User: The target is a cystatin domain-containing protein from Poeciliinae.

Target sequence: MYILLFFLFYYFFYLNGWTEKRPESKDVQKAAQYAVEMFNKKAKNKVFFKLISITSAKSKVTNRINFKIIAILRSTICPKMKTIDLRNCILGKEQLKCQFVVTLDPGNSKYYLKSKKCHKVAKKG

Starting antibody Fv, numbered sequentially along each chain: VH: QVQLVQSGAEVKKPGASVKVSCKAFGYISDSLAVHWVRQAPGQGLEWVGWILPLGGYTNYAQKFQGRVTMTRDTSISTAYMELSRLRSDDTAVYYCARHRSYVPGLDIWGQGTMVTVSS VL: DIQMTQSPSSVSASVGDRVTIACRASESISNDLNWYQQRPGKAPQLLIYANKKASSGVPSRFSGSGSGTDFTLTINSLQPEDFATYYCQQSRSSLTTFGGGTKLEIK

Predicted starting complex, target first:
Amino acid sequence: MYILLFFLFYYFFYLNGWTEKRPESKDVQKAAQYAVEMFNKKAKNKVFFKLISITSAKSKVTNRINFKIIAILRSTICPKMKTIDLRNCILGKEQLKCQFVVTLDPGNSKYYLKSKKCHKVAKKG
Amino acid sequence: QVQLVQSGAEVKKPGASVKVSCKAFGYISDSLAVHWVRQAPGQGLEWVGWILPLGGYTNYAQKFQGRVTMTRDTSISTAYMELSRLRSDDTAVYYCARHRSYVPGLDIWGQGTMVTVSS
Amino acid sequence: DIQMTQSPSSVSASVGDRVTIACRASESISNDLNWYQQRPGKAPQLLIYANKKASSGVPSRFSGSGSGTDFTLTINSLQPEDFATYYCQQSRSSLTTFGGGTKLEIK
Repeated sequence: MYILLFFLFYYFFYLNGWTEKRPESKDVQKAAQYAVEMFNKKAKNKVFFKLISITSAKSKVTNRINFKIIAILRSTICPKMKTIDLRNCILGKEQLKCQFVVTLDPGNSKYYLKSKKCHKVAKKG
Repeated sequence: QVQLVQSGAEVKKPGASVKVSCKAFGYISDSLAVHWVRQAPGQGLEWVGWILPLGGYTNYAQKFQGRVTMTRDTSISTAYMELSRLRSDDTAVYYCARHRSYVPGLDIWGQGTMVTVSS
Repeated sequence: DIQMTQSPSSVSASVGDRVTIACRASESISNDLNWYQQRPGKAPQLLIYANKKASSGVPSRFSGSGSGTDFTLTINSLQPEDFATYYCQQSRSSLTTFGGGTKLEIK
């Protein structure tokens, strides 16, 4: 009974076309980096946010490669107007959990941020 | 200055499998697909599928679903196409082809690999 | 899958002639159409991409026109090296497809 339900559940997810991806894989990392870059360019925040972790990632093949990424972002104390080197920015207090949908066009290597949905979350420890 | 070099001609019996390789020389992004296109003697071009080296994503023509497997080894800049359960009408020249980031058409072609399937 | 239909399947022409080759898609592909030339015993070569853009080194006598479902390759003032087979290809879908080809023969 439970083994059969597990296989039916697994089969159902494959019918939706999304496949689980390891957060550390090169394709997921590139997509997430692009999403955070676009988040910082278009967000109303006056400081940069950094990618802290990727909690889950999925991919789907259509005429593009689609990525759905759940990530944790954290503010920095670095103002967008004055920051030269983001890598050395001290982390601030605000933490966001974001869902990004990113597409990659394999014909021209272009990425697009199709959606972002972010909300504040409590820091751990 | 990108060149695609394919493995040599193959002669196979019906029911066997064949694996053709395509090695890239020069730089081309792993975010651009490698296409496989075949041409039977005296016939037109037939698209088999593509593989994206980044992530190994594939897409196959319906005709080849279940018989074709495309793989890659990014450490040696090589893509592979394996066709199983061969039959005589699989006799063809098999090409690999790629496109550059600003050109959506296939502007870089390998020399082709003749695969002959006969009893 | 998007079906691509080329016509004619062959054409006879003389040096200096103007030749047109038609390609029709089973659904709109906007301008996502490519044209290829293949000489006997050689790999195909890209001529035109995105319907109207010439690939590097392609002579100006080659041009693409149309949009949507109906496309045309035109060769003005045919040269001896232009006797080859020509293919269209849609790149709208990730399941890309080729037309059946048009063989251009010397009259």

Model: All structures and binding outcomes here are computed predictions, not assay results.

User: The first design is VH L54D+G55N. In CDR-H2, L54 rests against target K26, D27 and K30, while G55 grazes target K21 and D27. Quick sanity check: predicted gain, loss, or wash?

Model: Loss. The antibody shifts, with both new residues against target V61 and N55 hydrogen-bonding to the target's T62 backbone. Aspartate may be unwelcome beside acidic target D27, though either change could be responsible.

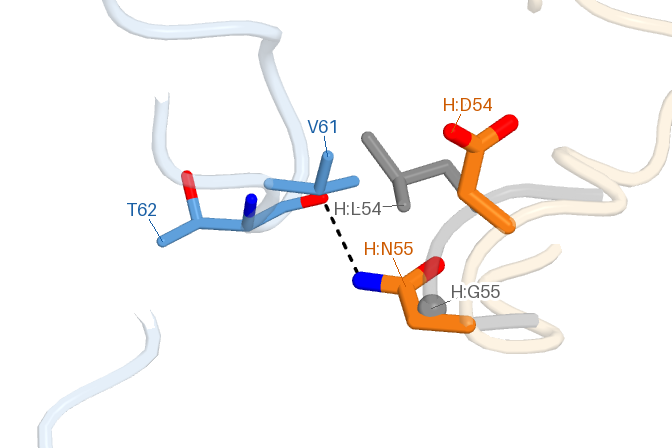
VH L54D+G55N near target V61 and T62, overlaid in the new pose, with old side chains gray, new ones orange and target residues blue. These views use one predicted model apiece and draw its polar contacts as dashes; the text follows the consensus of the predictions, so the two can differ.

User: VH H99, in CDR-H3, lies against target G107. Does H99N make the modelled binder stickier?

Model: No, about equally sticky, so the starting sequence remains the working design. In an altered pose, N99 only skims target G107 and S109, suggesting the histidine ring is dispensable.

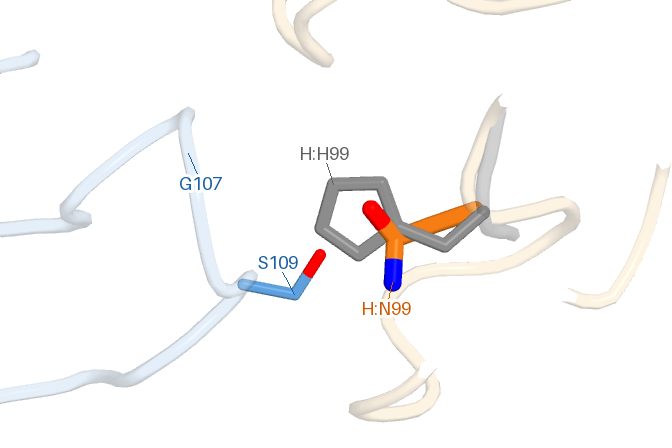
VH H99N overlaid in the new pose, with target G107 and S109.

User: VH H35, in CDR-H1, has no consistent target contact. Does predicted binding survive H35W intact?

Model: Yes, and it improves, so W35 enters the working design. It only brushes target G107, but VH A33 gains packing against target P106, and VH N59 and H99 hydrogen-bond to the target backbone at T62 and G107. VH S29, S31 and L32 give up some contacts. The larger ring may act by resettling neighboring loops.

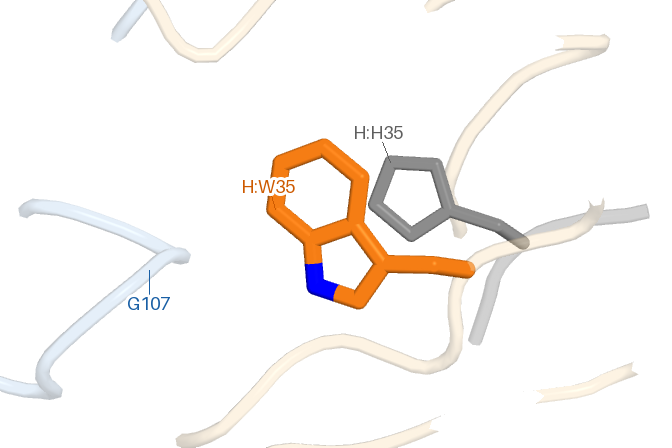
VH H35W beside target G107.

User: VH S31 grazes the target around K30 and S109. VH Y57 hydrogen-bonds to target D27 and S59 and nestles against V61, I65 and F67. True or false: S31Y+Y57F would cost predicted binding.

Model: True, much is lost, and no reliable pose emerges. Removing the hydroxyl at 57 or crowding position 31 could each explain it.

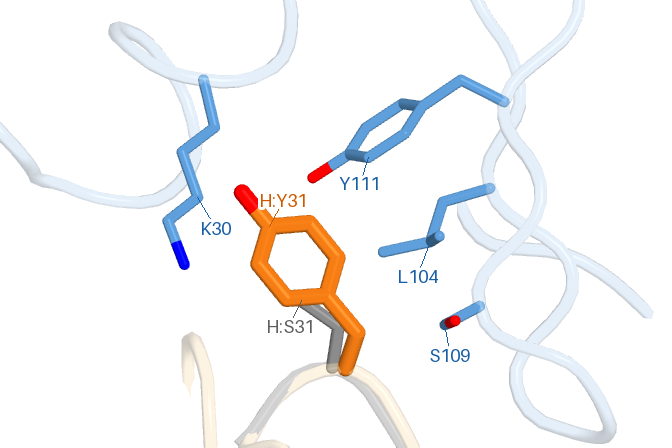
VH S31Y laid onto the earlier pose, with target K30, L104, S109 and Y111.

User: VH T58 brushes target V61, and VH N59 hydrogen-bonds to the target's T62 backbone. Is T58Y+N59D a predicted gain, loss, or wash?

Model: Loss. Y58 still only brushes V61, and D59 loses the bond, perhaps because aspartate cannot donate one. VH A33 loses its backbone bond to target P106. VH L32 and Y102 stop packing against target N108, although Y102 gains a backbone bond there.

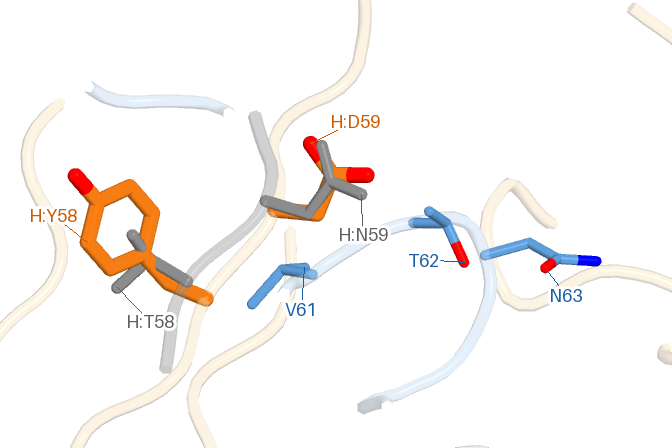
VH T58Y+N59D with target V61, T62 and N63.

User: VH D30 forms salt bridges with target K26 and K30. Is D30E expected to make the binder stickier?

Model: No, about equally sticky, and D30 stays. E30 bridges only to K26, and VH Y102 loses its packing against target N108. Keeping the negative charge may be enough.

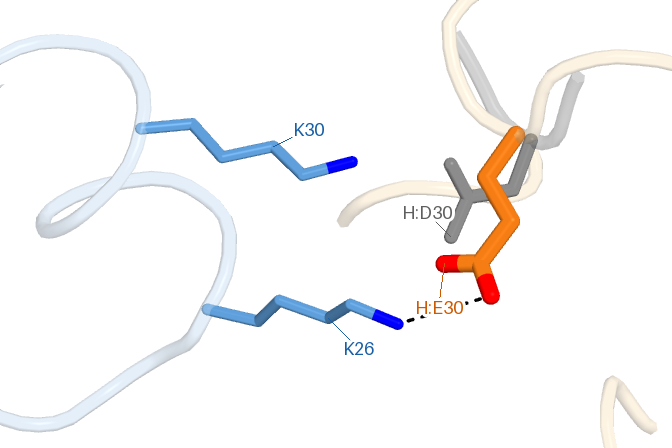
VH D30E with target K26 and K30.

User: VH W50 sits against target V61, I65 and P106. Does computed binding survive W50F intact?

Model: No, it weakens sharply, leaving no dependable pose. Phenylalanine is probably too small to cover this hydrophobic patch as tryptophan does.

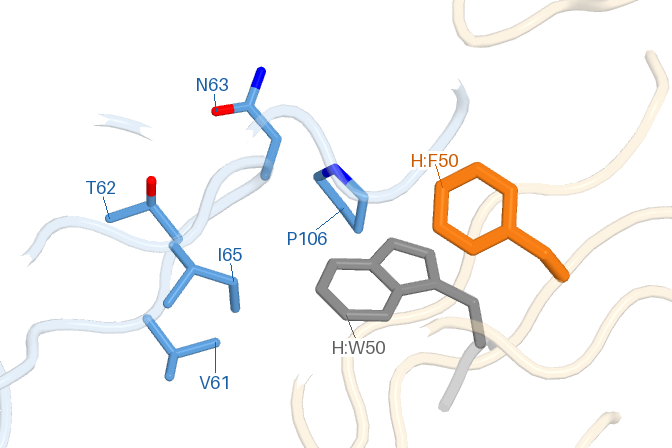
VH W50F with target V61, I65 and P106.

User: VL S94 touches target N63 and hydrogen-bonds to its backbone, while VH Y57 bonds to target D27 and S59. True or false: VH Y57F + VL S94I would cost predicted binding.

Model: True, a great deal, and the antibody cannot be placed with confidence. Both changes remove a hydroxyl from a hydrogen-bonding residue, so either could matter.

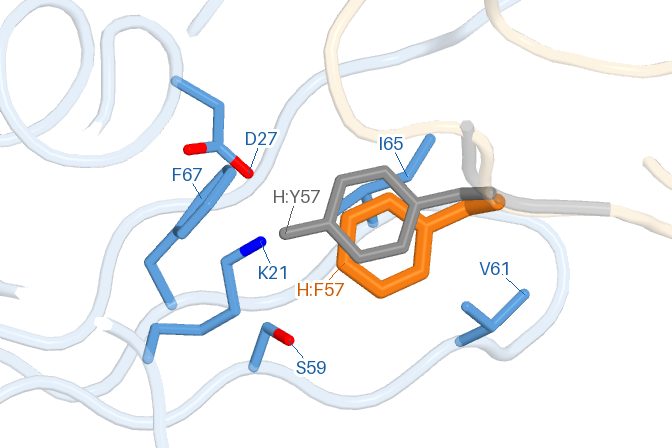
VH Y57F laid onto the earlier pose, with target D27, S59, V61, I65 and F67.

User: VH H99 contacts target G107 and bonds to its backbone, and VH Y102 lies along target N108, S109 and K110. Quick check on H99N+Y102F: predicted gain, loss, or wash?

Model: Gain, and both join the working design. N99 keeps the backbone bond, while F102 has no persistent contact. VH S31 gains packing against target L104, and VH N59 against target V61. The benefit may be indirect, and neither change can take sole credit.

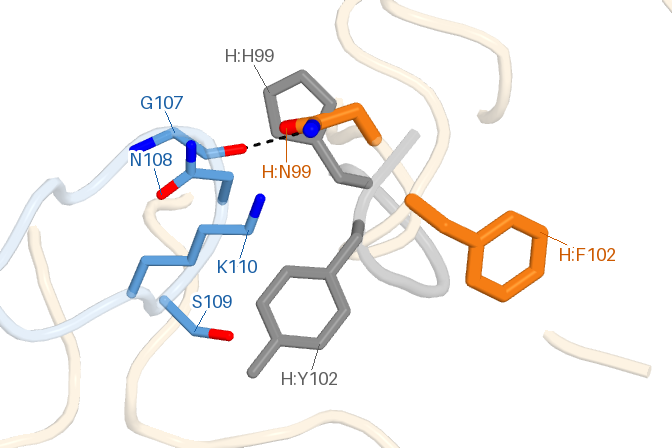
VH H99N+Y102F with target G107, N108, S109 and K110.

User: VH Y57 still bonds to target D27 and S59, while VH V103 makes no lasting contact. Does Y57F+V103P make the modelled binder stickier?

Model: No, far less sticky. The pose changes, putting F57 against target T62 and N63, with P103 still unengaged. The missing hydroxyl may release CDR-H2, though proline could also distort CDR-H3.

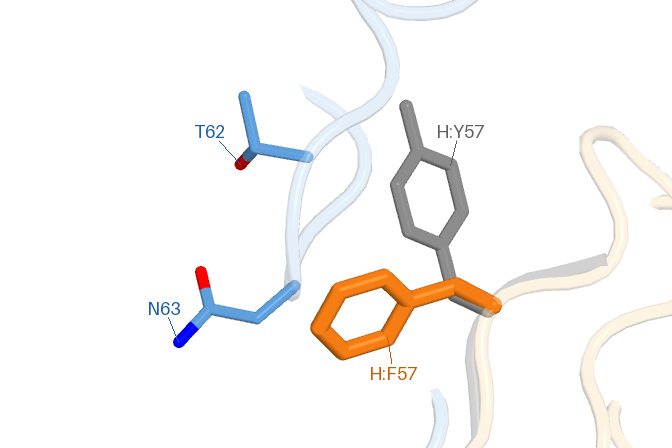
VH Y57F overlaid in the new pose, with target T62 and N63.

User: VH Y57F+N99H changes that same tyrosine and restores histidine where N99 bonds to the target's G107 backbone. Does predicted binding survive intact?

Model: No, it weakens greatly. H99 keeps the bond and packs along target G107 to S109, but F57 leaves target D27 and S59, touching V61 and T62. VH S31 also loses target L104. Y57F is never tested alone, but its recurrence in large losses implicates the hydroxyl.

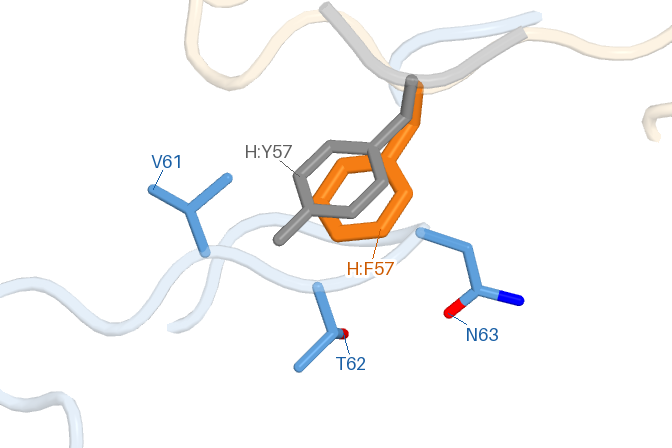
VH Y57F overlaid in the new pose, with target V61, T62 and N63.

User: VH G55 lightly touches target D27, as VH T58 does target V61. True or false: G55T+T58S would cost computed binding.

Model: True, and heavily, with no trustworthy pose. Glycine may allow a turn that branched threonine resists, but T58S could contribute.

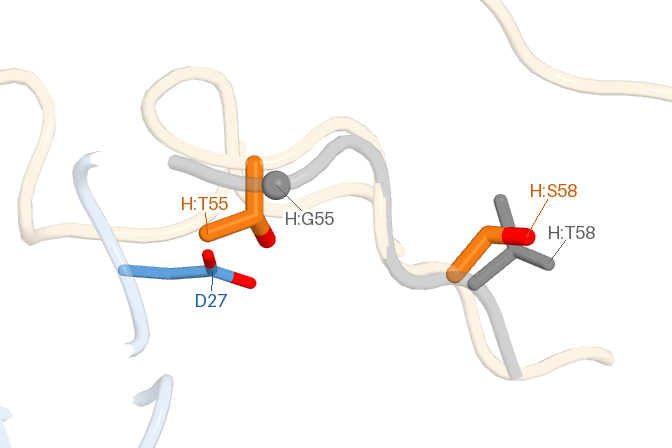
VH G55T+T58S laid onto the earlier pose, with target D27.

User: VH R100 has no stable target contact. Is R100K a predicted gain, loss, or wash?

Model: A large loss. K100 has no stable contact either, so contacts do not explain it. Arginine might support the shape of CDR-H3.

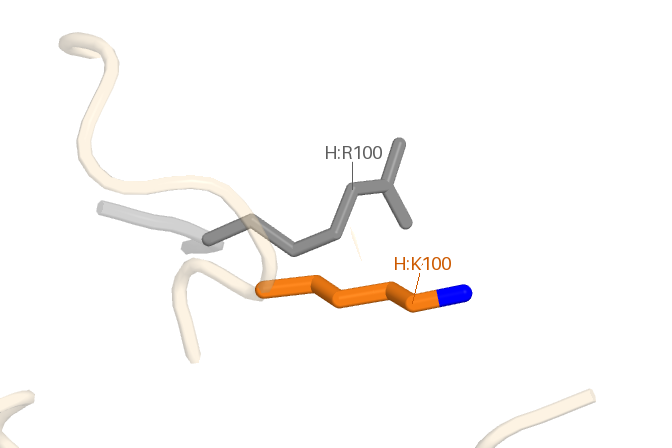
VH R100K overlaid in the new pose, with no target residue close enough to draw.

User: VH L32 leans on target N108 and S109, which VH S101 just grazes. Is L32N+S101G expected to make the binder stickier?

Model: Yes, stickier, and the working design takes both. N32 hydrogen-bonds to target S109, while G101 still only grazes. VH S31 trades packing against target L104 and S109 for a backbone bond to S109. VH W35 settles against target P106 and G107, and VH A33 loses its bond to P106. An amide plausibly suits this polar loop, though glycine's flexibility may also help.

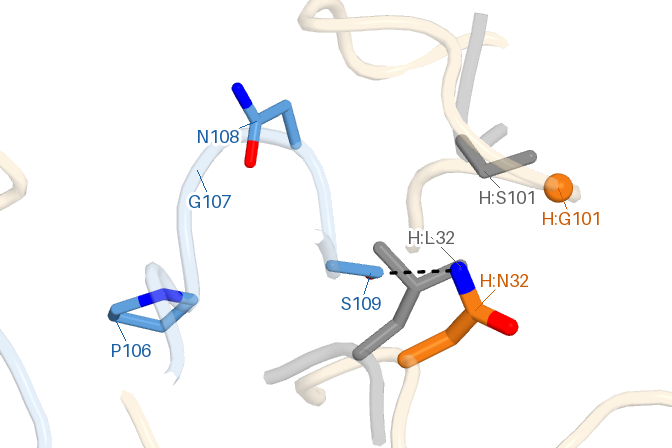
VH L32N+S101G with target P106, G107, N108 and S109.

User: With VH N32 bonded to target S109, does predicted binding survive N32Y intact?

Model: No, it weakens severely, and the pose becomes uncertain. Tyrosine is probably too bulky to reproduce that close hydrogen bond.

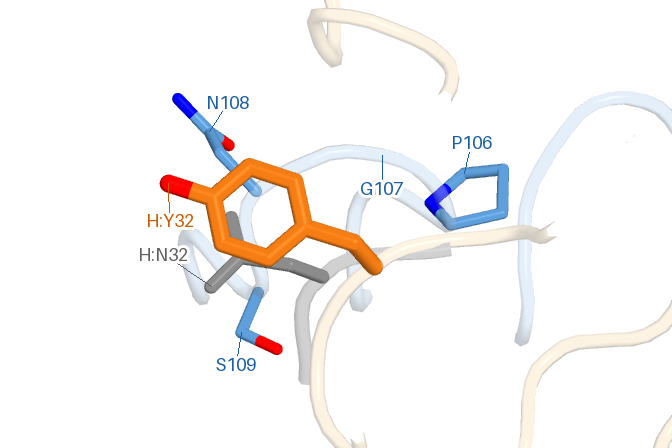
VH N32Y with target P106, G107, N108 and S109.

User: VH Y57 spans target D27, S59, V61, I65 and F67, and VH N59 bonds to the target's T62 backbone. True or false: Y57N+N59T would cost predicted binding.

Model: True, the loss is large, with no convincing pose. Asparagine lacks tyrosine's reach and aromatic surface, and threonine may fall short of the backbone.

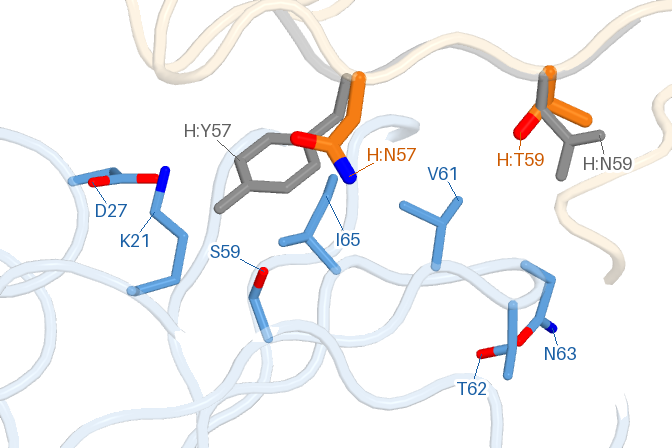
VH Y57N+N59T laid onto the earlier pose, with target D27, S59, V61, T62 and I65.

User: Which design comes out best overall?

Model: The one carrying VH L32N+H35W+H99N+S101G+Y102F, predicted to bind far better than the start, with a confidently modelled interface.

Final sequence: VH: QVQLVQSGAEVKKPGASVKVSCKAFGYISDSNAVWWVRQAPGQGLEWVGWILPLGGYTNYAQKFQGRVTMTRDTSISTAYMELSRLRSDDTAVYYCARNRGFVPGLDIWGQGTMVTVSS VL: DIQMTQSPSSVSASVGDRVTIACRASESISNDLNWYQQRPGKAPQLLIYANKKASSGVPSRFSGSGSGTDFTLTINSLQPEDFATYYCQQSRSSLTTFGGGTKLEIK

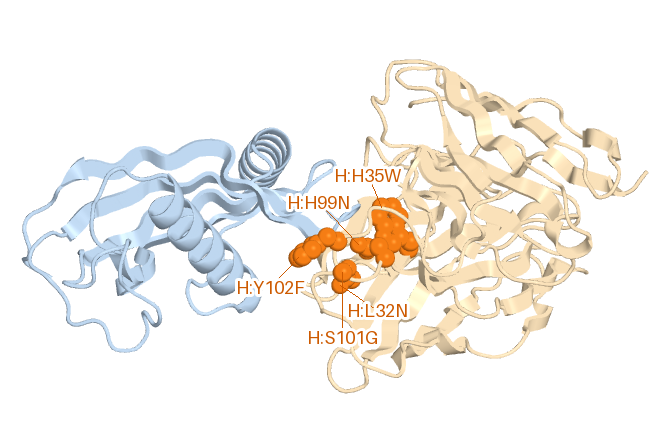
The final complex, with the target pale blue, the binder pale orange and side chains that differ from the start as orange spheres.

User: What does this target want from a binder?

Model: The predictions favor large aromatics over target V61 and I65: tryptophan at VH 50, and tyrosine at VH 57, which also hydrogen-bonds to target D27 and S59. The target helix bearing K26 and K30 suits an acid at VH 30, with VH L54 packed alongside.

At the target's P106 to K110 loop, they favor VH W35 against P106 and G107, and compact polar partners for S109, supplied in the final model by VH N32 and N99. There VH F102 also rests against target S109 and K110, while VH N59 and VL S94 hold the target backbone at T62 and N63.

They argue against shrinking VH W50, putting tyrosine at VH 32 or replacing VH R100 even with lysine. Less directly, the paired changes favor keeping VH G55, VH N59 and the hydroxyl of VH Y57.